The target was plastocyanin from Rhodobacterales, with this sequence: MFTRRNLLKTALMLPALSFLRPSAAEAAEHKVRMQSMRFSPVTLTIKAGDSVVFENRGPMEHTATAKDKSWDTGNLRKGKSATITFPNKGTFKYDCRWHSAMQGTIIVE

The starting binder was this nanobody, numbered sequentially along its chain: QLQLVESGGGLVQAGGSMRLSCAASRNIRDYYMGWHRQAPGKQRELVAKISNAAIILADSVKGRFTISRDNTKNTVYLQMNSLKVEDTAVYYCAARLFSDDEDYWGQGTQVTVSS

Predicted complex (target, then binder):
Amino acid sequence: MFTRRNLLKTALMLPALSFLRPSAAEAAEHKVRMQSMRFSPVTLTIKAGDSVVFENRGPMEHTATAKDKSWDTGNLRKGKSATITFPNKGTFKYDCRWHSAMQGTIIVE
Amino acid sequence: QLQLVESGGGLVQAGGSMRLSCAASRNIRDYYMGWHRQAPGKQRELVAKISNAAIILADSVKGRFTISRDNTKNTVYLQMNSLKVEDTAVYYCAARLFSDDEDYWGQGTQVTVSS
Repeated sequence: MFTRRNLLKTALMLPALSFLRPSAAEAAEHKVRMQSMRFSPVTLTIKAGDSVVFENRGPMEHTATAKDKSWDTGNLRKGKSATITFPNKGTFKYDCRWHSAMQGTIIVE
Repeated sequence: QLQLVESGGGLVQAGGSMRLSCAASRNIRDYYMGWHRQAPGKQRELVAKISNAAIILADSVKGRFTISRDNTKNTVYLQMNSLKVEDTAVYYCAARLFSDDEDYWGQGTQVTVSS
């Protein structure tokens, strides 16, 4: 469970506290579902440092494999997941190693 | 051939921290670099891997371990925090060139977590 609140510790001047952004710096986790021979969502935009959980909700084995081969979830059986963190900006087209028509894109901003 | 030398292992109390290093004999820019571990009587398992694009952590270490790389030193690091007795294993550095199916392995470094 992520902490969404900080106690306001700065005794202060009016408007100085408005600079504090608790939890805004924490990396986010996103989900891509693999079902019906598709990645959902097909295109996902995230921030640098965020993670994506690839979850296989269908009966067939799948991977999410970058077309440039720079990352790969490995083979995911029914009900299995893998989490990939994207530290740097970029656009990553990917597909399933077993089902090349199954394609997606991760945009890291 | 690419050679990998692990260092930083040893004995640590549960709850403690340890940092492993893996020095590569060549530029690692186009390699998947990673750490695997093998506990007594168990199969070798992935702990973490890193490329120029992505970081993958095993679920059992998520939130406790961090992997990083320094391409100028051809070195990969595994920072292990909040260590548990079940983290006790020989830790192996591994590398795979993006275009290749062959893995390169270090000799391993022992990590022992005592309660």

Every structure and every verdict on binding here came from a prediction, and none was measured.

## Step 1: Y32W and A54T

The predicted grip of the Y32W and A54T variant loosened sharply. In the starting nanobody, Tyr32 in CDR1 and Ala54 in CDR2 both lay against the target's Trp71, and Tyr32 also hydrogen-bonded to the backbone of target Asp72. With both enlarged, the binder could no longer be placed reliably. Crowding near Trp71 was a plausible cause, though neither mutation was tested alone.

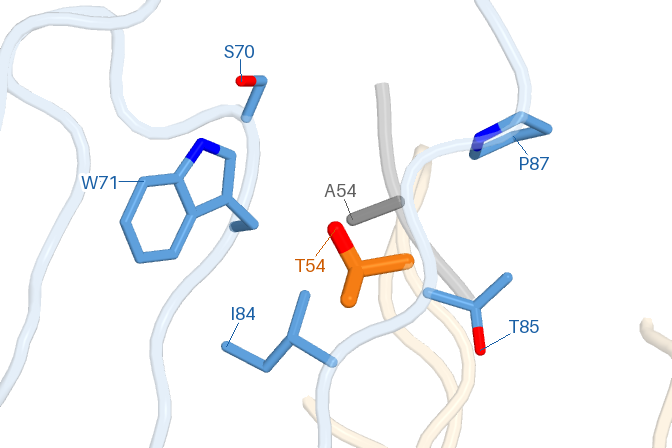
A54T near target Trp71, Ile84 and Thr85, with the old side chain gray, the new one orange and target residues blue. The close-ups each come from a single predicted structure, whose polar contacts are dashed; some don't hold up in repeat predictions, and the text doesn't count them.

## Step 2: S51Y and I56N

The bottom line on S51Y with I56N was much poorer predicted binding. In CDR2, Ser51 had hydrogen-bonded to the backbone of target Ser70, and Ile56 had rested on target Ile84. The variant had no dependable pose, perhaps because tyrosine was too bulky, or asparagine too polar for a hydrophobic partner.

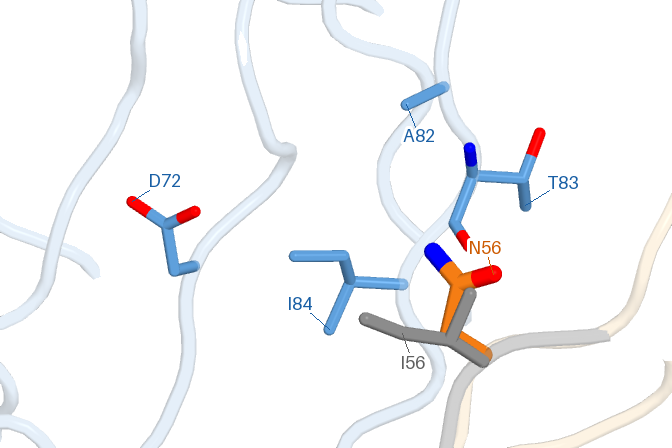
I56N, laid onto the earlier design's pose, near target Asp72, Thr83 and Ile84.

## Step 3: F98P

Next came F98P, which was predicted to bind more weakly than the working design, still the starting sequence. Phe98 in CDR3 had leaned on target Ser70, whereas proline only grazed target Lys69. The loss of contact surface, or proline's constraint on the loop, may have been responsible.

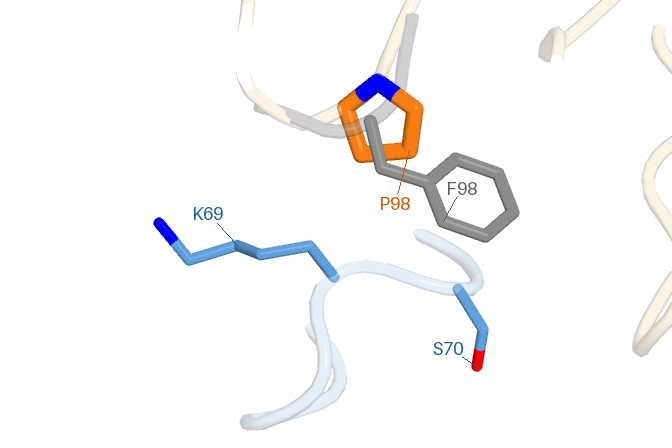
F98P beside target Lys69 and Ser70.

## Step 4: F98Y and E102R

Built from the working design, the F98Y and E102R variant was modelled as neither clearly stronger nor weaker. Tyrosine kept an aromatic ring against target Ser70. Position 102, also in CDR3, made no lasting contact with either charge. The interface looked much the same, and neither mutation was kept.

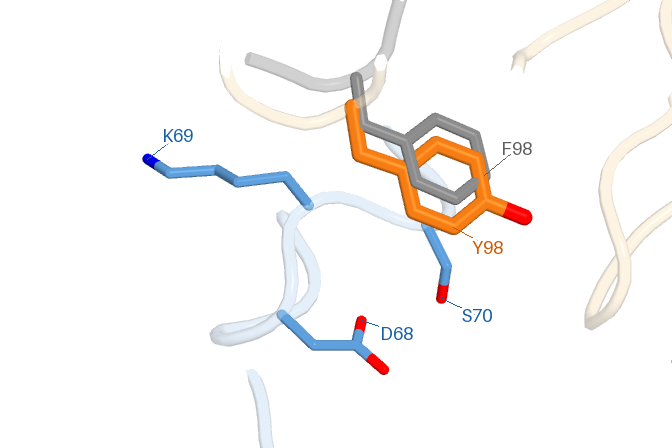
F98Y beside target Asp68, Lys69 and Ser70.

## Step 5: Y32D and A53Y

With Y32D and A53Y, the computed grip became far looser. Tyr32 had contacted target Trp71 and Asp72, and Ala53 in CDR2 had sat against target Phe92. Afterward, no convincing complex emerged. A negative charge near Asp72 or a large ring in place of a methyl group could each have hurt.

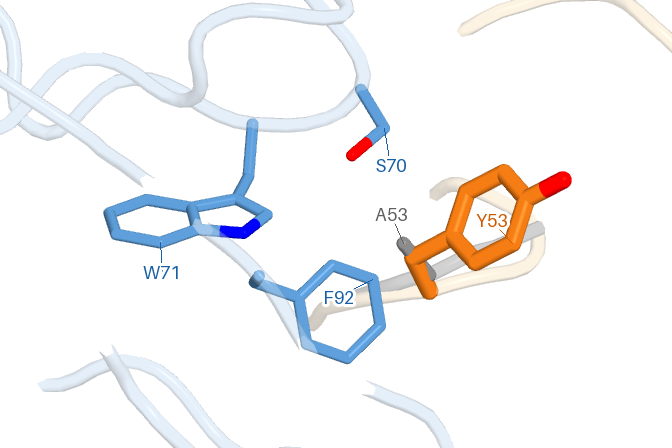
A53Y with target Ser70, Trp71 and Phe92.

## Step 6: I56H

For I56H, the verdict was much poorer predicted binding. The binder's isoleucine had made a hydrophobic contact with target Ile84, and with histidine the whole pose became uncertain. This mutation stood alone, suggesting that a rigid, polar ring was a poor match for that patch.

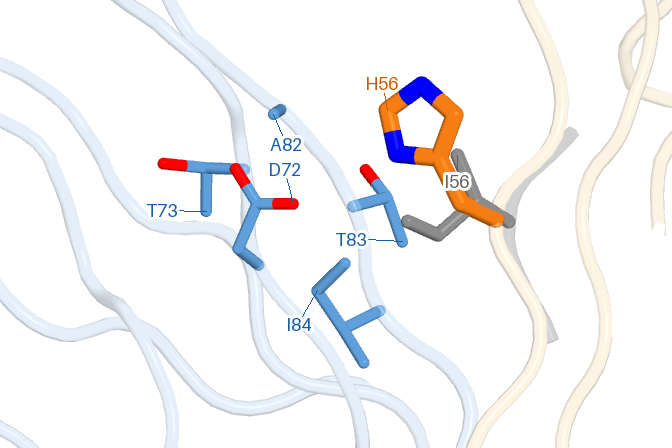
I56H near target Thr73, Ala82 and Ile84.

## Step 7: I55T

When I55T was evaluated, it was predicted to bind far more weakly than the working design. Ile55 in CDR2 had formed a backbone-to-backbone hydrogen bond with Thr85, on a target strand, and the variant found no trustworthy placement. Threonine has the same backbone groups, so that contact alone did not explain the loss. The hydrophobic side chain may have helped hold the segment in position.

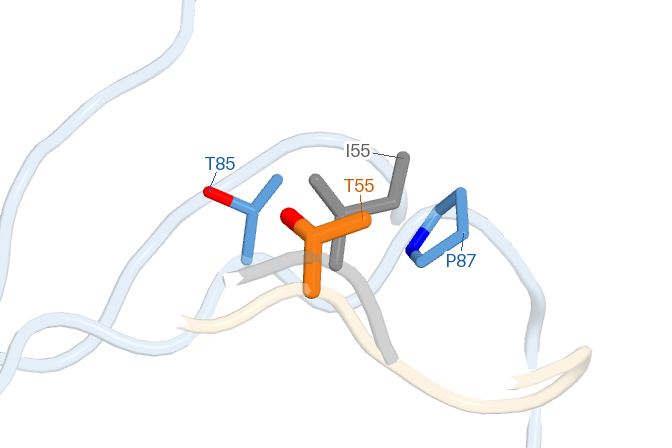
I55T beside target Thr85 and Pro87.

## Step 8: S51H

The S51H variant, made from the working design, was by far the weaker binder in the prediction. Serine had hydrogen-bonded to the backbone of target Ser70, while histidine left the binding mode unresolved. Histidine can form hydrogen bonds too, so its size or geometry seemed the likelier problem.

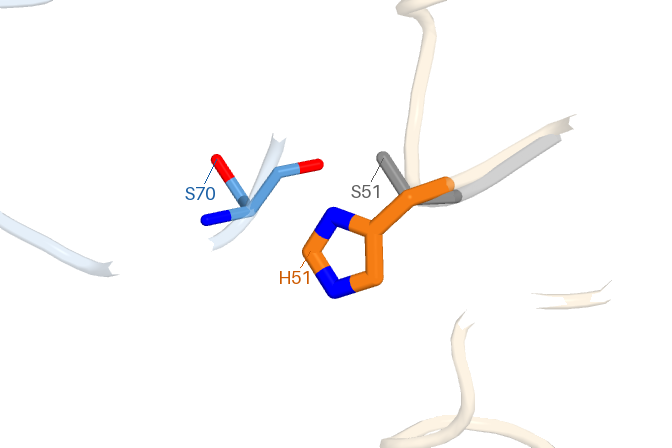
S51H, laid onto the earlier design's pose, beside target Ser70.

## Step 9: A53Y and F98Q

The modelled grip of the A53Y and F98Q variant slackened greatly. Ala53 had touched target Phe92, and Phe98 target Ser70, but the new complex was too uncertain to interpret. Both variants carrying Tyr53 had now fared badly, which cast suspicion on its bulk without isolating it.

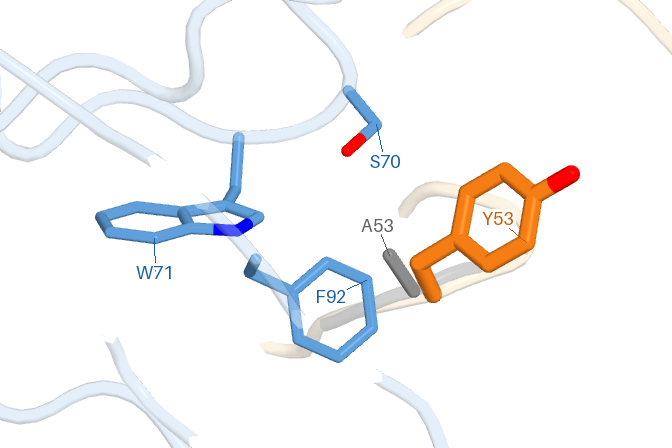
A53Y among target Ser70, Trp71 and Phe92.

## Step 10: A53S

The upshot of A53S was poorer predicted binding. Serine preserved the contact with target Phe92 and even added a hydrogen bond to target Ser70. A hydroxyl must give up water to enter an interface, and here the new bond may not have repaid that cost.

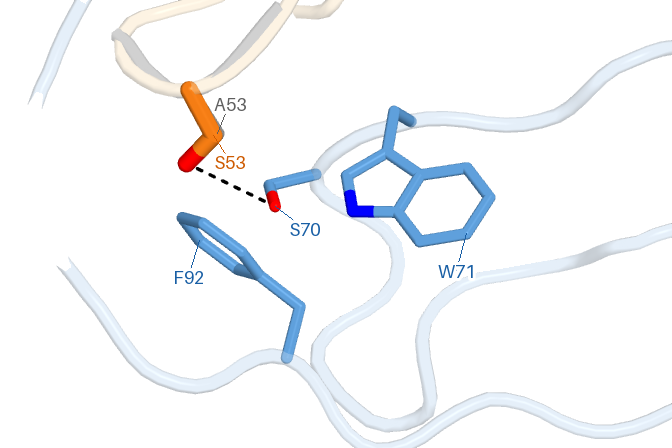
A53S with target Ser70, Trp71 and Phe92.

## Step 11: I56V

I56V came next, and was expected to bind about as strongly as the working design. Valine, one carbon smaller, still lay against target Ile84. A smaller hydrophobic side chain apparently sufficed, but it offered no gain and was not carried forward.

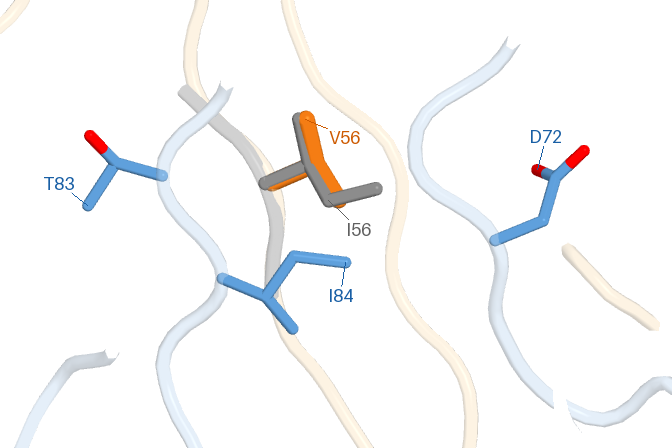
I56V near target Asp72, Thr83 and Ile84.

## Step 12: I56M

Built from the working design, the I56M variant was predicted to be the stronger binder. Methionine kept the contact with target Ile84 and also reached target Thr73. Its longer, flexible chain probably covered more surface while remaining hydrophobic. This became the new working design.

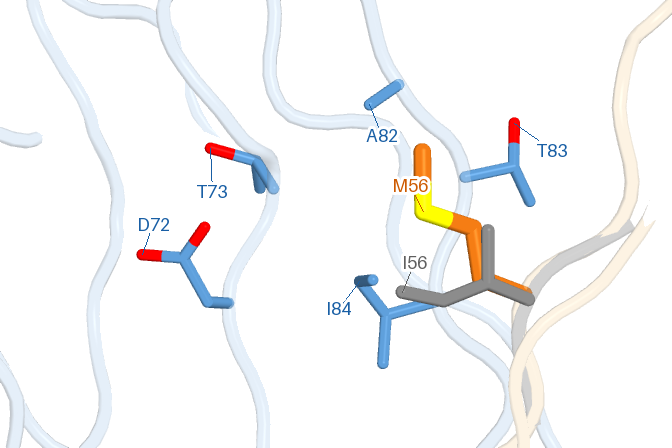
I56M near target Thr73, Ala82 and Ile84.

## Step 13: Y32H and A54Y

Adding Y32H and A54Y loosened the predicted grip severely. Tyr32 had lain against target Trp71 and Asp72, bonding to the latter's backbone, and Ala54 had also touched Trp71. No reliable pose remained. As in the first step, position 54 had grown, but the accompanying mutation prevented a firm assignment of blame.

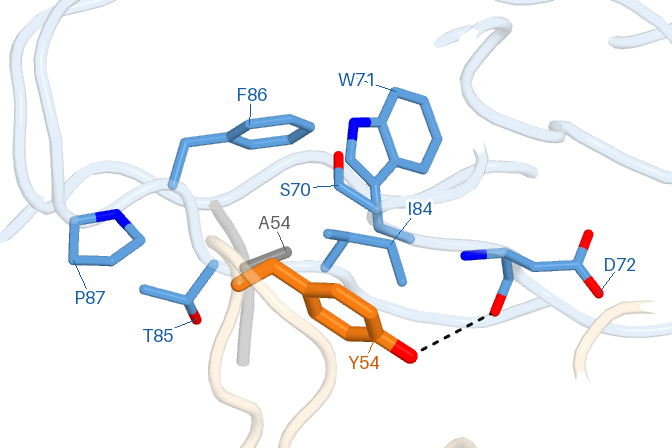
A54Y among target Trp71, Ile84, Phe86 and Pro87.

## Step 14: D103P

The bottom line on D103P was far poorer computed binding. Neither aspartate nor proline at this CDR3 position held a steady contact with the target, yet the binder's Phe98 lost its contact with target Ser70. Proline restricts the backbone, so it may have acted indirectly by reshaping the loop.

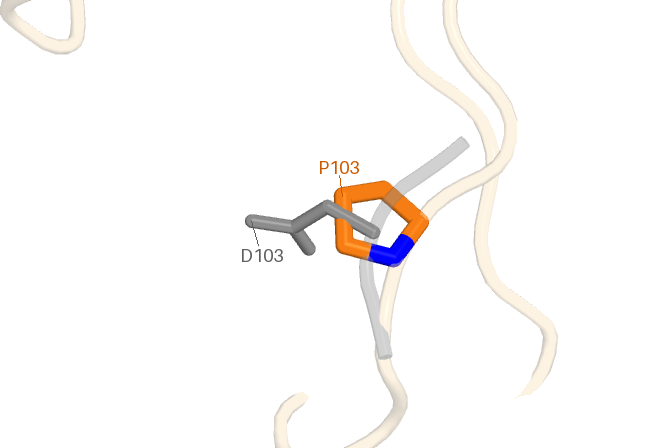
D103P, with no target residue close enough to be drawn.

## Step 15: Y32G and N52Y

Evaluated together, Y32G and N52Y gave a binder predicted to bind more strongly than the working design. Glycine gave up the contacts with target Trp71 and Asp72. In CDR2, Tyr52 retained the backbone hydrogen bond to target Asn88 and now packed against that residue as well.

Elsewhere, the binder's Ser51 settled against target Ser70, Ile55 against target Pro87, and Asp100 against target Lys69, while Phe98 left target Ser70. This suggested a small reseating of the nanobody, and showed that Tyr32 was dispensable in this setting. Neither mutation could be credited alone, and both joined I56M in the working design.

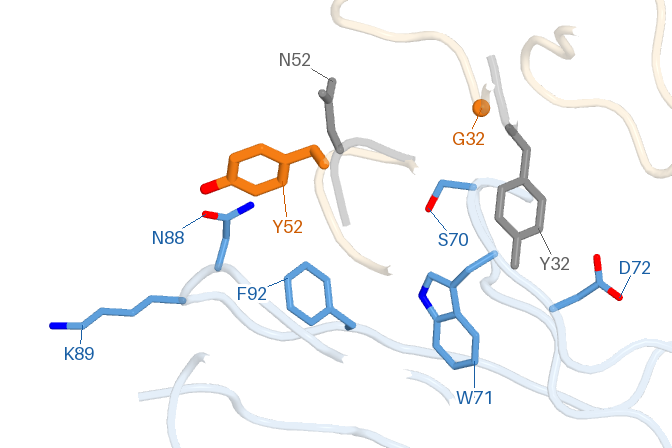
N52Y and Y32G with target Trp71, Asp72, Asn88 and Phe92.

## Step 16: A54D and R96W

The A54D and R96W variant, built from that new working design, was modelled as much the weaker binder. Ala54 had rested on target Trp71, while Arg96 in CDR3 had only brushed target Lys69. The variant could not be positioned with confidence. Burying a charge beside Trp71 may have been costly, although the new tryptophan could also have contributed.

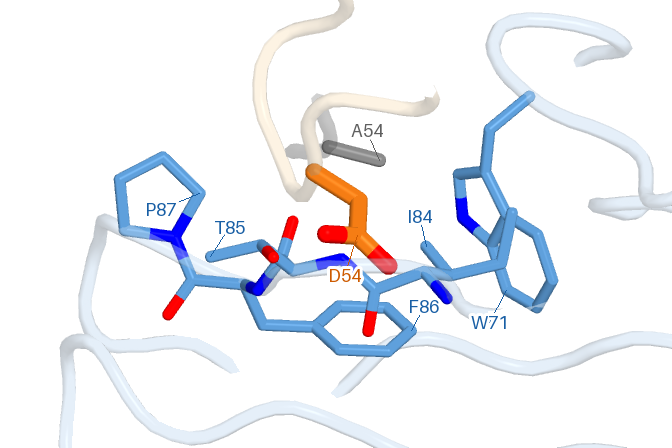
A54D, laid onto the earlier design's pose, near target Trp71, Ile84 and Phe86.

## Step 17: A54L

With A54L alone, the predicted grip weakened drastically. Alanine's contact with target Trp71 gave way to an uncertain pose. Since leucine is also hydrophobic, the result pointed to limited room, consistent with the earlier variants carrying threonine, tyrosine or aspartate there.

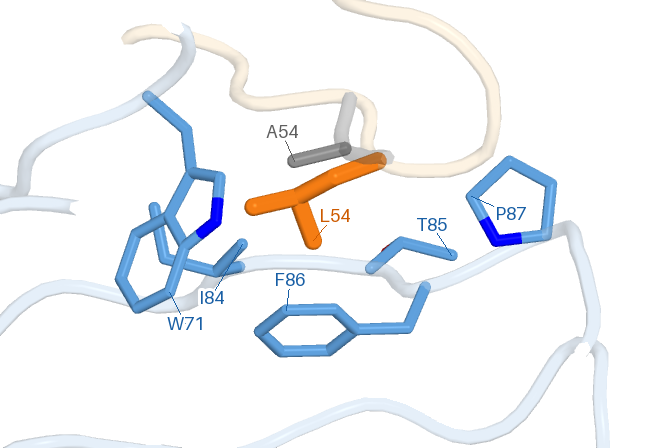
A54L, laid onto the earlier design's pose, near target Trp71, Ile84 and Phe86.

## Step 18: A53L and I55N

For A53L with I55N, the result was far poorer predicted binding. Ala53 had met target Phe92, while Ile55 had bonded to the backbone of target Thr85 and leaned on target Pro87. No credible arrangement survived. Extra bulk at 53, lost hydrophobic packing at 55, or both could have accounted for it.

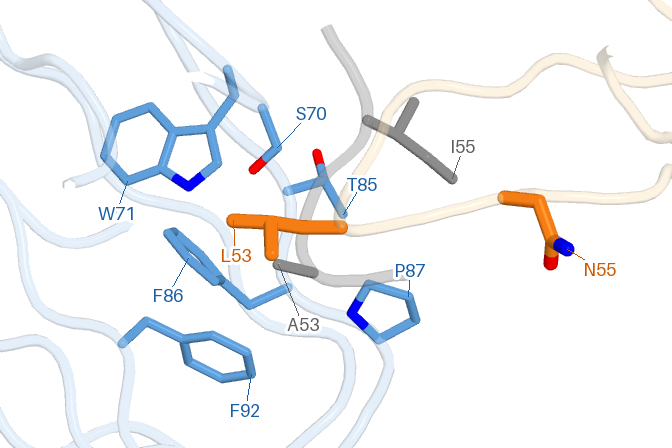
A53L and I55N with target Thr85, Pro87 and Phe92.

## The final design and what the target favored

The best design came from step 15 and carried Y32G, N52Y and I56M. It was predicted to bind far more strongly than the start, with a confidently modelled interface.

Its sequence was: QLQLVESGGGLVQAGGSMRLSCAASRNIRDYGMGWHRQAPGKQRELVAKISYAAIMLADSVKGRFTISRDNTKNTVYLQMNSLKVEDTAVYYCAARLFSDDEDYWGQGTQVTVSS

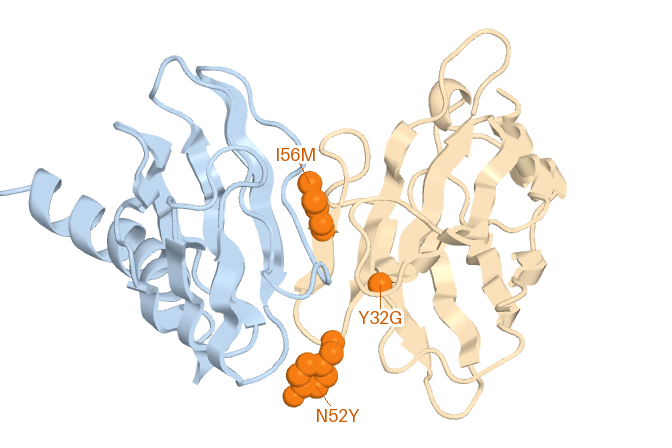
The whole final complex, with the target pale blue, the binder pale orange and the side chains that differ from the start as orange spheres.

The predictions favored an interface carried mainly by CDR2. They preferred small residues at three binder positions: serine at 51 against target Ser70, alanine at 53 against target Phe92, and alanine at 54 against target Trp71. Larger hydrophobic side chains suited the next two, with Ile55 lying on target Pro87 while its backbone paired with target Thr85, and Met56 spanning target Thr73 and Ile84. Tyrosine at 52, against target Asn88, was favored together with glycine at 32.

CDR3 supplied the remaining contacts. Phe98 ended up against target Asp68, and Asp100 touched target Arg97 and formed a salt bridge with target Lys69, though Asp100 itself was never varied. For a binder in this pose, the predictions argued against proline at 98 or 103, against polar replacements at 55 or 56, and against anything larger than serine at 51 or alanine at 53 and 54.